Edits to an antibody Fv modelled against a Microviridae nonstructural protein

The target was a nonstructural protein from Microviridae sp., or possibly one domain of it.

Target sequence: MKTELYTIYDSVAQVHNKPFHQTNRNVAIRTTADLTNDPTTEVSKNPEHYSLFYLGTYDDTNASLELAEPMEHVLNCTELVQQ

Starting antibody Fv: VH: EVQLVQSGAEVKKPGASVKVSCKASGYTFTSSLMYWVRQAPGQGLEWIGEIYISVNIKNFNEKFKSRATLTVDTSTSTAYLELSSLRSEDTAVYYCARGDFDDYWGQGTLVTVSS VL: DIQMTQSPSSLSASVGDRVTITCKASQNNYYSLAWFQQKPGKAPKGLIYSLNKLESGVPSRFSGSGSGTDFTLTISSLQPEDFATYYCQQKYRAVRTFGQGTKVEIK

This is the structural model for those sequences.
Amino acid sequence: MKTELYTIYDSVAQVHNKPFHQTNRNVAIRTTADLTNDPTTEVSKNPEHYSLFYLGTYDDTNASLELAEPMEHVLNCTELVQQ
Amino acid sequence: EVQLVQSGAEVKKPGASVKVSCKASGYTFTSSLMYWVRQAPGQGLEWIGEIYISVNIKNFNEKFKSRATLTVDTSTSTAYLELSSLRSEDTAVYYCARGDFDDYWGQGTLVTVSS
Amino acid sequence: DIQMTQSPSSLSASVGDRVTITCKASQNNYYSLAWFQQKPGKAPKGLIYSLNKLESGVPSRFSGSGSGTDFTLTISSLQPEDFATYYCQQKYRAVRTFGQGTKVEIK
Repeated sequence: MKTELYTIYDSVAQVHNKPFHQTNRNVAIRTTADLTNDPTTEVSKNPEHYSLFYLGTYDDTNASLELAEPMEHVLNCTELVQQ
Repeated sequence: EVQLVQSGAEVKKPGASVKVSCKASGYTFTSSLMYWVRQAPGQGLEWIGEIYISVNIKNFNEKFKSRATLTVDTSTSTAYLELSSLRSEDTAVYYCARGDFDDYWGQGTLVTVSS
Repeated sequence: DIQMTQSPSSLSASVGDRVTITCKASQNNYYSLAWFQQKPGKAPKGLIYSLNKLESGVPSRFSGSGSGTDFTLTISSLQPEDFATYYCQQKYRAVRTFGQGTKVEIK
């Protein structure tokens, strides 16, 4: 089964958070929206500092990793702030 | 095949409202971003706003935020743009578009605002 | 908010020419940039997303590049079907902004 790999970039720390797997892009966006609107997270406190990136695919049947080159900027977390 | 089919042309008087529909087919409607753009005659493209349908998150061009309403009906896979307090400068072709990574556009809806 | 300035506003070219269109943003960053093509009386069509990724079915003669605030759409060998108006687009802090457009005409 192939899954998609994503990170959230912290522009203040200048690091990407640990990659996470998602079934597809829409699920990654939903997860990121949940983080952005959860008042206990750092993302919710400063959404302008955080961005979602797509890294590539991982196939668990053979441990194949196919990277996007360059990684794809998906969205800035400010786009997902609940109004 | 992905299709976005918009409602027909409208003629409105200043001060009225218009509601443009955009019916989607050929993909999972709730899994995508839908956005709206208009184009006045002889002019460029102007973004109105967008909706992340699955999470019901909306973003607007500040110019339209007080007058534009974005809604969806998931049972009919239809998105709606409503623009109120119309003026003659709102005369344009209005497009719905599915983006960002597998772009598809509706055919456009001409809205004419005249006295 | 980001302002997007395209240049030139129009150009004339012949089939087979290399065409370059520039888009300048008012802010320096890594924001996603997209390019769209529009023919008269038709809806826009996406060409390029995420700076340099071709949309499905877009010919390889189209390419995107750039960094910081300066971005370029290149058509390596202009074809008859490429005479159109081209728009750049960027998203910044939940706002989409289009450039004013560049019309590519037959010389």

The site comprised a helical stretch from target Arg25 to Asn37, a patch around Glu48 and Phe53, and the C-terminal segment, where a strand (Glu72 to Asn76) ran into a short helix (Thr78 to Leu80). HC and LC denote the binder's heavy and light chains, and numbering is sequential along each chain. All structures and binding effects were computed, not measured, and may be mistaken. Each mutant was compared with the parent, meaning the best design up to that point.

(1) Adding HC S31K was predicted to weaken binding. HC Ser31, in CDR-H1, had rested against target Asn26, whereas the lysine mutant could not be placed reliably on the target. A long, positive side chain may have been unwelcome beside a helix already bearing Arg25 and Arg30.

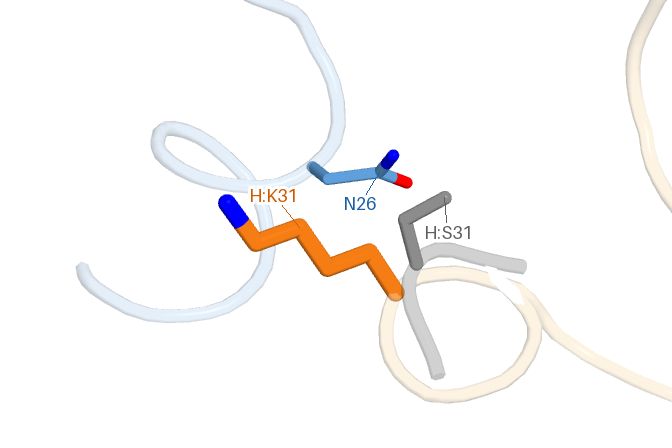
HC S31K overlaid on the parent's pose near target Asn26, with the old side chain gray, the new one orange and target residues blue. Here and below, any dashes link polar atoms that lie close in one sampled model; the text follows the consensus of the predictions, so the two can differ.

(2) Relative to the parent, LC A94R gave an equivalent predicted binder. In CDR-L3, the alanine had touched target Glu79, while the arginine lay against target Gln83, and the backbone of LC Arg93 gained a hydrogen bond to target Thr78. The added charge found no acidic partner, and the edit was not kept.

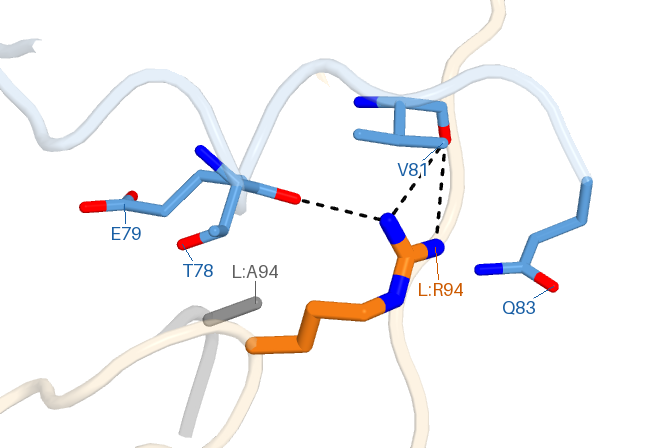
LC A94R with target Thr78, Glu79, Val81 and Gln83.

(3) With LC Y30P introduced, the computed affinity held roughly steady. The CDR-L1 tyrosine had leaned on target Phe53, and proline made no lasting contact. That aromatic pairing therefore seemed dispensable, though its removal brought no advantage and the parent was retained.

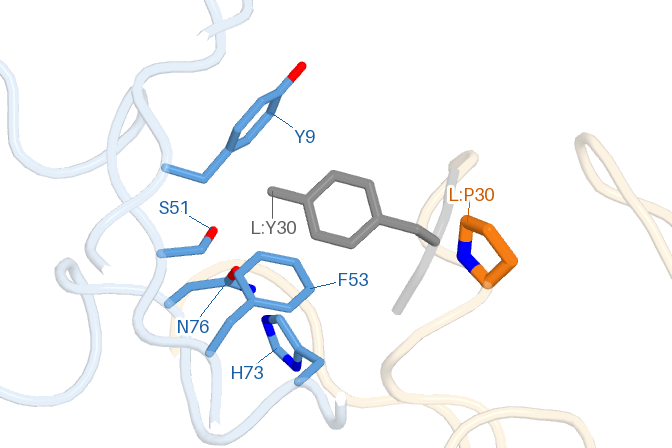
LC Y30P near target Tyr9, Phe53 and His73.

(4) HC Y52E was expected to loosen binding. This CDR-H2 tyrosine had covered target Ile29, Leu75 and Leu80 and hydrogen-bonded to Glu79. The mutant yielded no dependable model of the complex. Glutamate probably failed on two grounds, replacing a ring over a hydrophobic patch and bringing negative charge close to target Glu79.

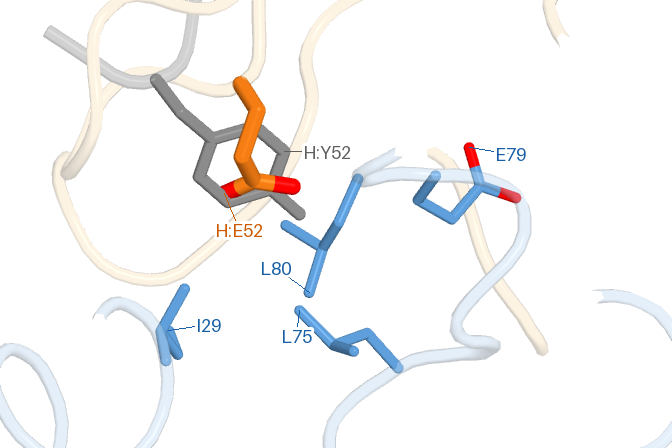
HC Y52E with target Ile29, Leu75, Glu79 and Leu80.

(5) Compared with the parent, HC Y52W/LC Y30D was a better binder in the predictions. HC Trp52 still covered target Ile29, Leu75 and Leu80 but lacked the tyrosine's hydrogen bond to Glu79. LC Asp30 gave up the contact with target Phe53, and HC Thr30 gained a hydrogen bond to target Asn26. The larger ring plausibly suited the hydrophobic patch, but neither edit could be credited alone. Both were carried forward.

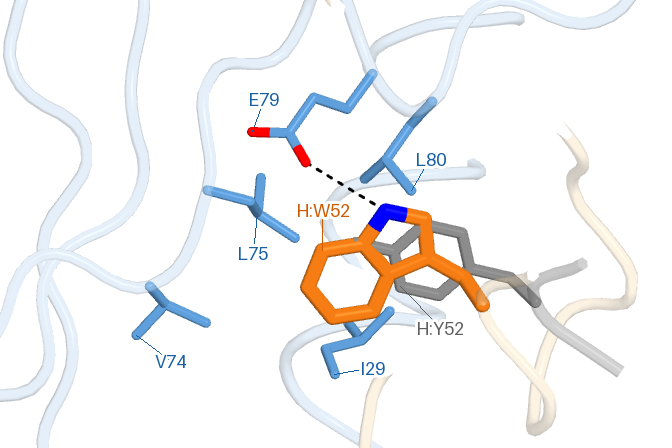
HC Y52W with target Ile29, Leu75, Glu79 and Leu80.

(6) On introducing HC S31D, the modelled affinity stayed about the same. Serine only grazed target Arg25 and Asn26 in this parent, whereas aspartate sat against Asn26 and hydrogen-bonded to it. HC Thr30 lost its own bond to that residue, so one bond apparently replaced another. The edit was not adopted.

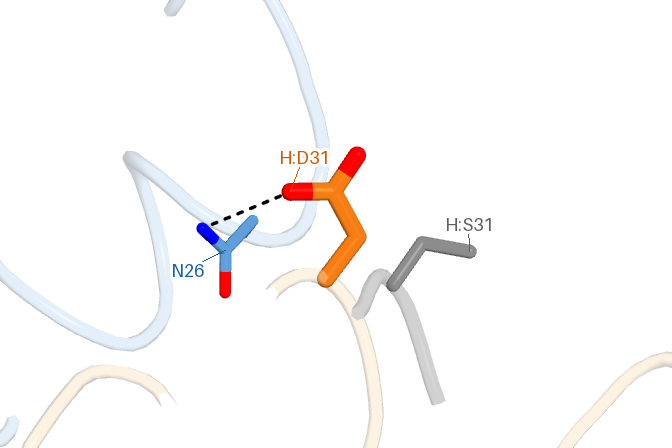
HC S31D beside target Asn26.

(7) Adding HC F101Y was predicted to make little difference. The CDR-H3 phenylalanine lay against target Glu72 in this parent, and tyrosine kept that contact while adding a hydrogen bond to target Arg25. Such a bond may barely repay the cost of displacing water from both partners. The parent was unchanged.

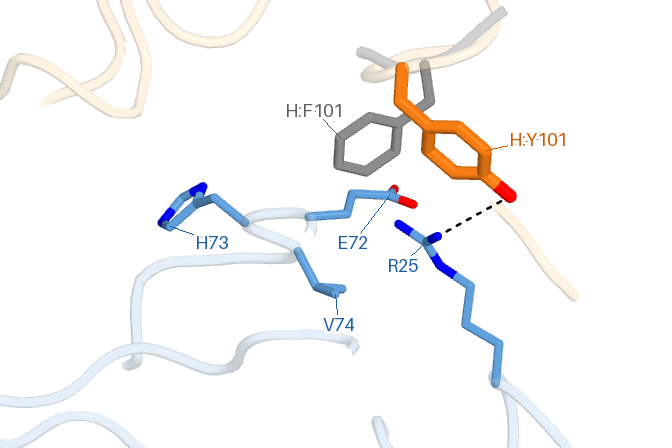
HC F101Y with target Arg25, Glu72, His73 and Val74.

(8) Relative to the parent, HC V55D gave a much poorer predicted binder. The valine, in CDR-H2, had nestled against target Ile29 and Arg30, and no credible binding arrangement emerged with aspartate. Despite the nearby arginine, this spot appeared to need nonpolar contact, which a carboxylate could not offer to Ile29.

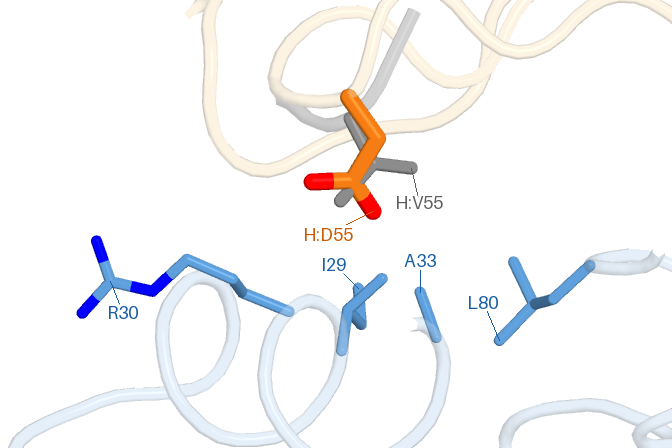
HC V55D overlaid on the parent's pose near target Ile29, Arg30, Ala33 and Leu80.

(9) With HC N59L introduced, the computed affinity fell sharply. The CDR-H2 asparagine had hydrogen-bonded to the backbone of target Glu79, and the mutant's position on the target was uncertain. Leucine is similar in size but has no polar side-chain group, which suggested that the bond was an important anchor.

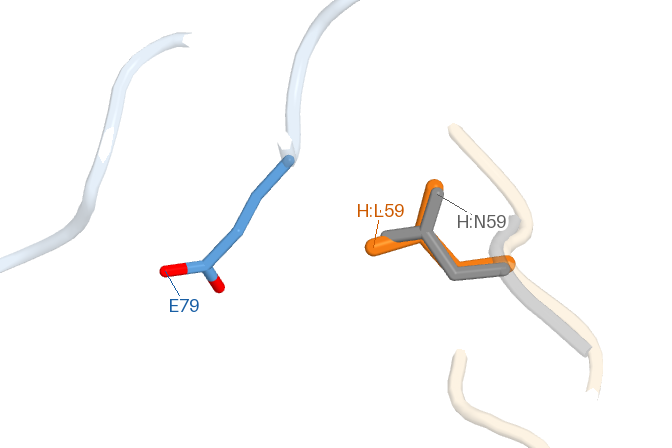
HC N59L overlaid on the parent's pose beside target Glu79.

(10) Adding HC F101K was predicted to tighten binding. The ring's contact with target Glu72 was lost and the lysine sat near target Arg25, a like-charge pairing that did not explain the gain. Elsewhere, LC Ser32 hydrogen-bonded to target His73, LC Ser50 bonded to the His73 backbone, and LC Lys53 met target Glu72, while HC Thr30 lost its bond to target Asn26. Removing the ring may have let the LC settle against the strand, although tyrosine had shown that merely adding polarity was not enough. This mutant became the parent.

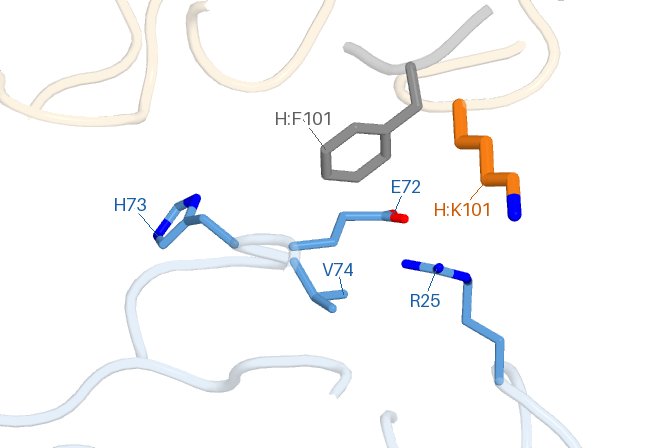
HC F101K with target Arg25, Glu72, His73 and Val74.

(11) Compared with the parent, HC E50K was a poorer binder in the predictions. The CDR-H2 glutamate had sat close to the like charge of target Glu79. Lysine touched Glu79 without forming a salt bridge, although LC Arg96 gained one and HC Ile57 reached target Gln82. Meanwhile, HC Asn59 lost its bond to the Glu79 backbone, LC Lys91 lost its packing against Glu79, and LC Tyr49 left target Glu72. The long cation probably crowded a site already served by LC Lys91, and it was discarded.

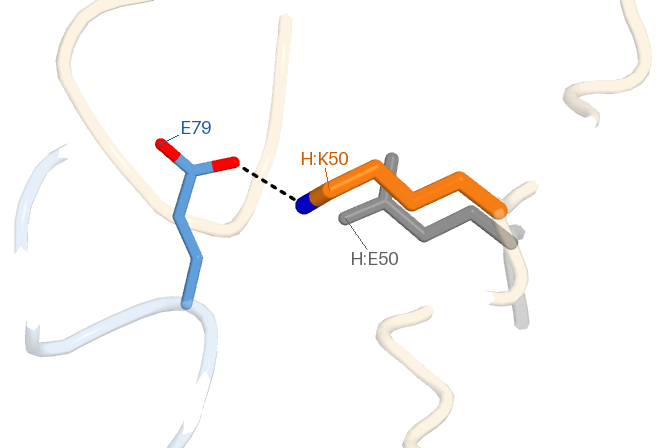
HC E50K beside target Glu79.

(12) On introducing HC N59R, the modelled affinity dropped steeply. The asparagine's bond to the target Glu79 backbone was again given up, and no trustworthy complex was obtained. Arginine can donate hydrogen bonds and complements glutamate in charge, but it was probably too long here. Together with the leucine result, this pointed to a need for a short polar side chain.

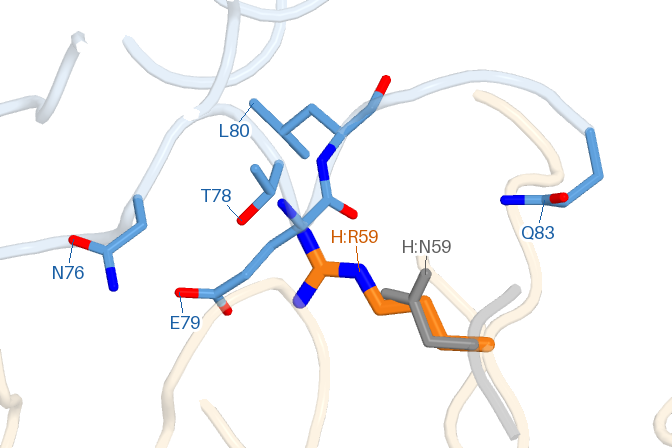
HC N59R overlaid on the parent's pose near target Thr78, Glu79 and Leu80.

(13) HC W52Y/LC Y31F was expected to leave binding essentially unchanged. HC Tyr52 covered the same target Ile29, Leu75 and Leu80 as tryptophan and restored the hydrogen bond to Glu79, which HC Asn59 now also pressed against. In CDR-L1, LC Phe31 kept the tyrosine's contacts with target Phe53 and His73. Either ring seemed acceptable at each position, unless opposing effects cancelled, so the gain in mutant 5 could not safely be assigned to tryptophan. Neither edit was kept.

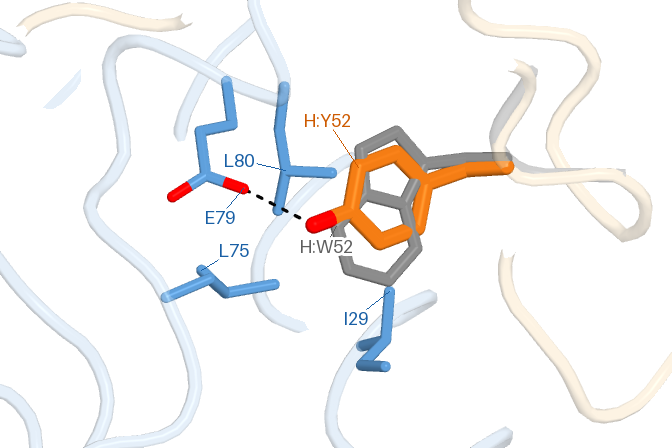
HC W52Y with target Ile29, Leu75, Glu79 and Leu80.

(14) Relative to the parent, LC Y31K gave a weaker predicted binder. The tyrosine had lain against target Phe53 and His73, whereas lysine only brushed target Tyr9 and Phe53. LC Ser32 lost its bond to target His73, and LC Tyr49 lost contact with target Glu72. New HC contacts with target Asn26 and Glu79, and the separation of HC Lys101 from target Arg25, did not compensate. A ring at LC position 31 appeared to help hold the LC on the strand.

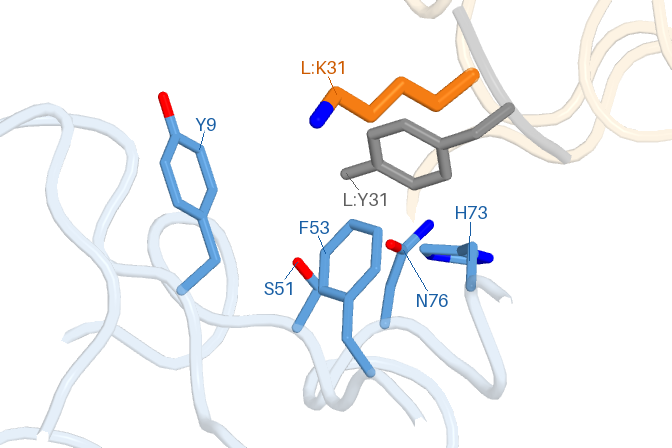
LC Y31K near target Tyr9, Phe53 and His73.

(15) With HC E50N introduced, the computed affinity rose. Asparagine made no persistent target contact, but the negative charge beside target Glu79 was gone. HC Trp52 and HC Asn59 both closed against Glu79, and the HC Thr30 backbone bonded to target Asn26, while LC Ser32 lost its bond to target His73. A compact neutral residue probably relieved the repulsion without the disruption seen with lysine. The edit was carried forward.

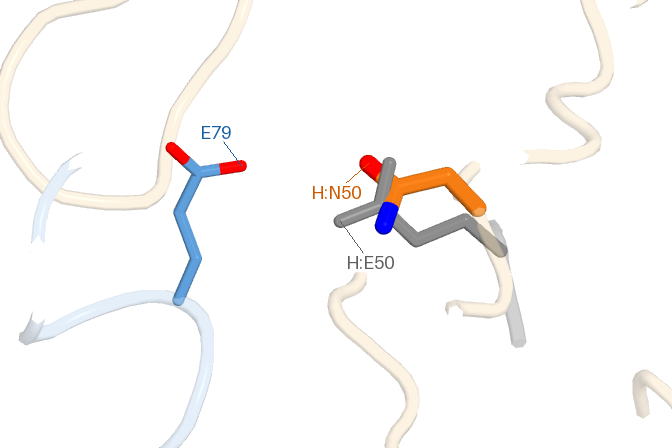
HC E50N beside target Glu79.

(16) Adding LC N29D was predicted to weaken binding. The CDR-L1 asparagine had made no regular target contact, and aspartate gained a hydrogen bond to target Asn76. However, the LC Arg93 backbone lost its bonds to target Asn76 and Thr78, and the HC Thr30 backbone lost its bond to target Asn26. The new bond seemingly competed with more useful ones, and the parent was retained.

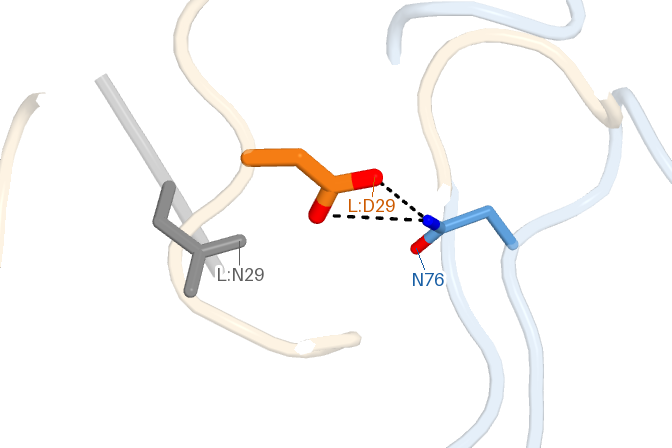
LC N29D beside target Asn76.

The best design overall was mutant 15, which carried HC E50N/Y52W/F101K and LC Y30D. It was predicted to bind far better than the starting Fv, and its interface was modelled with confidence.

Final design: VH: EVQLVQSGAEVKKPGASVKVSCKASGYTFTSSLMYWVRQAPGQGLEWIGNIWISVNIKNFNEKFKSRATLTVDTSTSTAYLELSSLRSEDTAVYYCARGDKDDYWGQGTLVTVSS VL: DIQMTQSPSSLSASVGDRVTITCKASQNNDYSLAWFQQKPGKAPKGLIYSLNKLESGVPSRFSGSGSGTDFTLTISSLQPEDFATYYCQQKYRAVRTFGQGTKVEIK

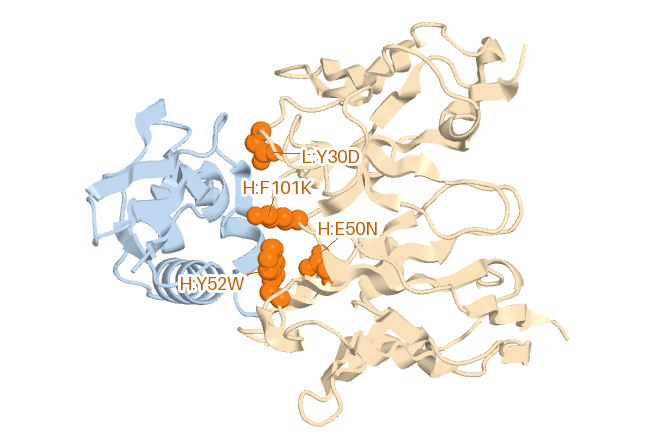
The final complex, with the target pale blue, the binder pale orange and the side chains that differ from the start shown as orange spheres.

The predictions favored nonpolar cover for the patch formed by target Ile29, Leu75 and Leu80, supplied by tryptophan or tyrosine at HC position 52 together with HC Val55 and HC Ile57. Around target Glu79, they favored HC Asn59 bonded to the backbone, a salt bridge from LC Lys91 and a compact neutral residue at HC position 50. The LC held the rest of the site through an aromatic ring at position 31 against target Phe53 and His73, contacts from Tyr49, Ser50 and Lys53 along target Pro70 to His73, and backbone bonds from Arg93 and Ala94 to the target's Asn76 to Thr78 segment. Lysine was preferred to a ring at HC position 101, perhaps for indirect reasons, while LC positions 30 and 94 tolerated the changes tried.

The edits to avoid, on these predictions, were acidic residues at HC positions 52 and 55 or LC position 29, leucine or arginine in place of HC Asn59, and lysine at HC positions 31 and 50 or LC position 31. An added hydrogen bond or a complementary charge was not enough in itself, particularly where it displaced existing backbone bonds.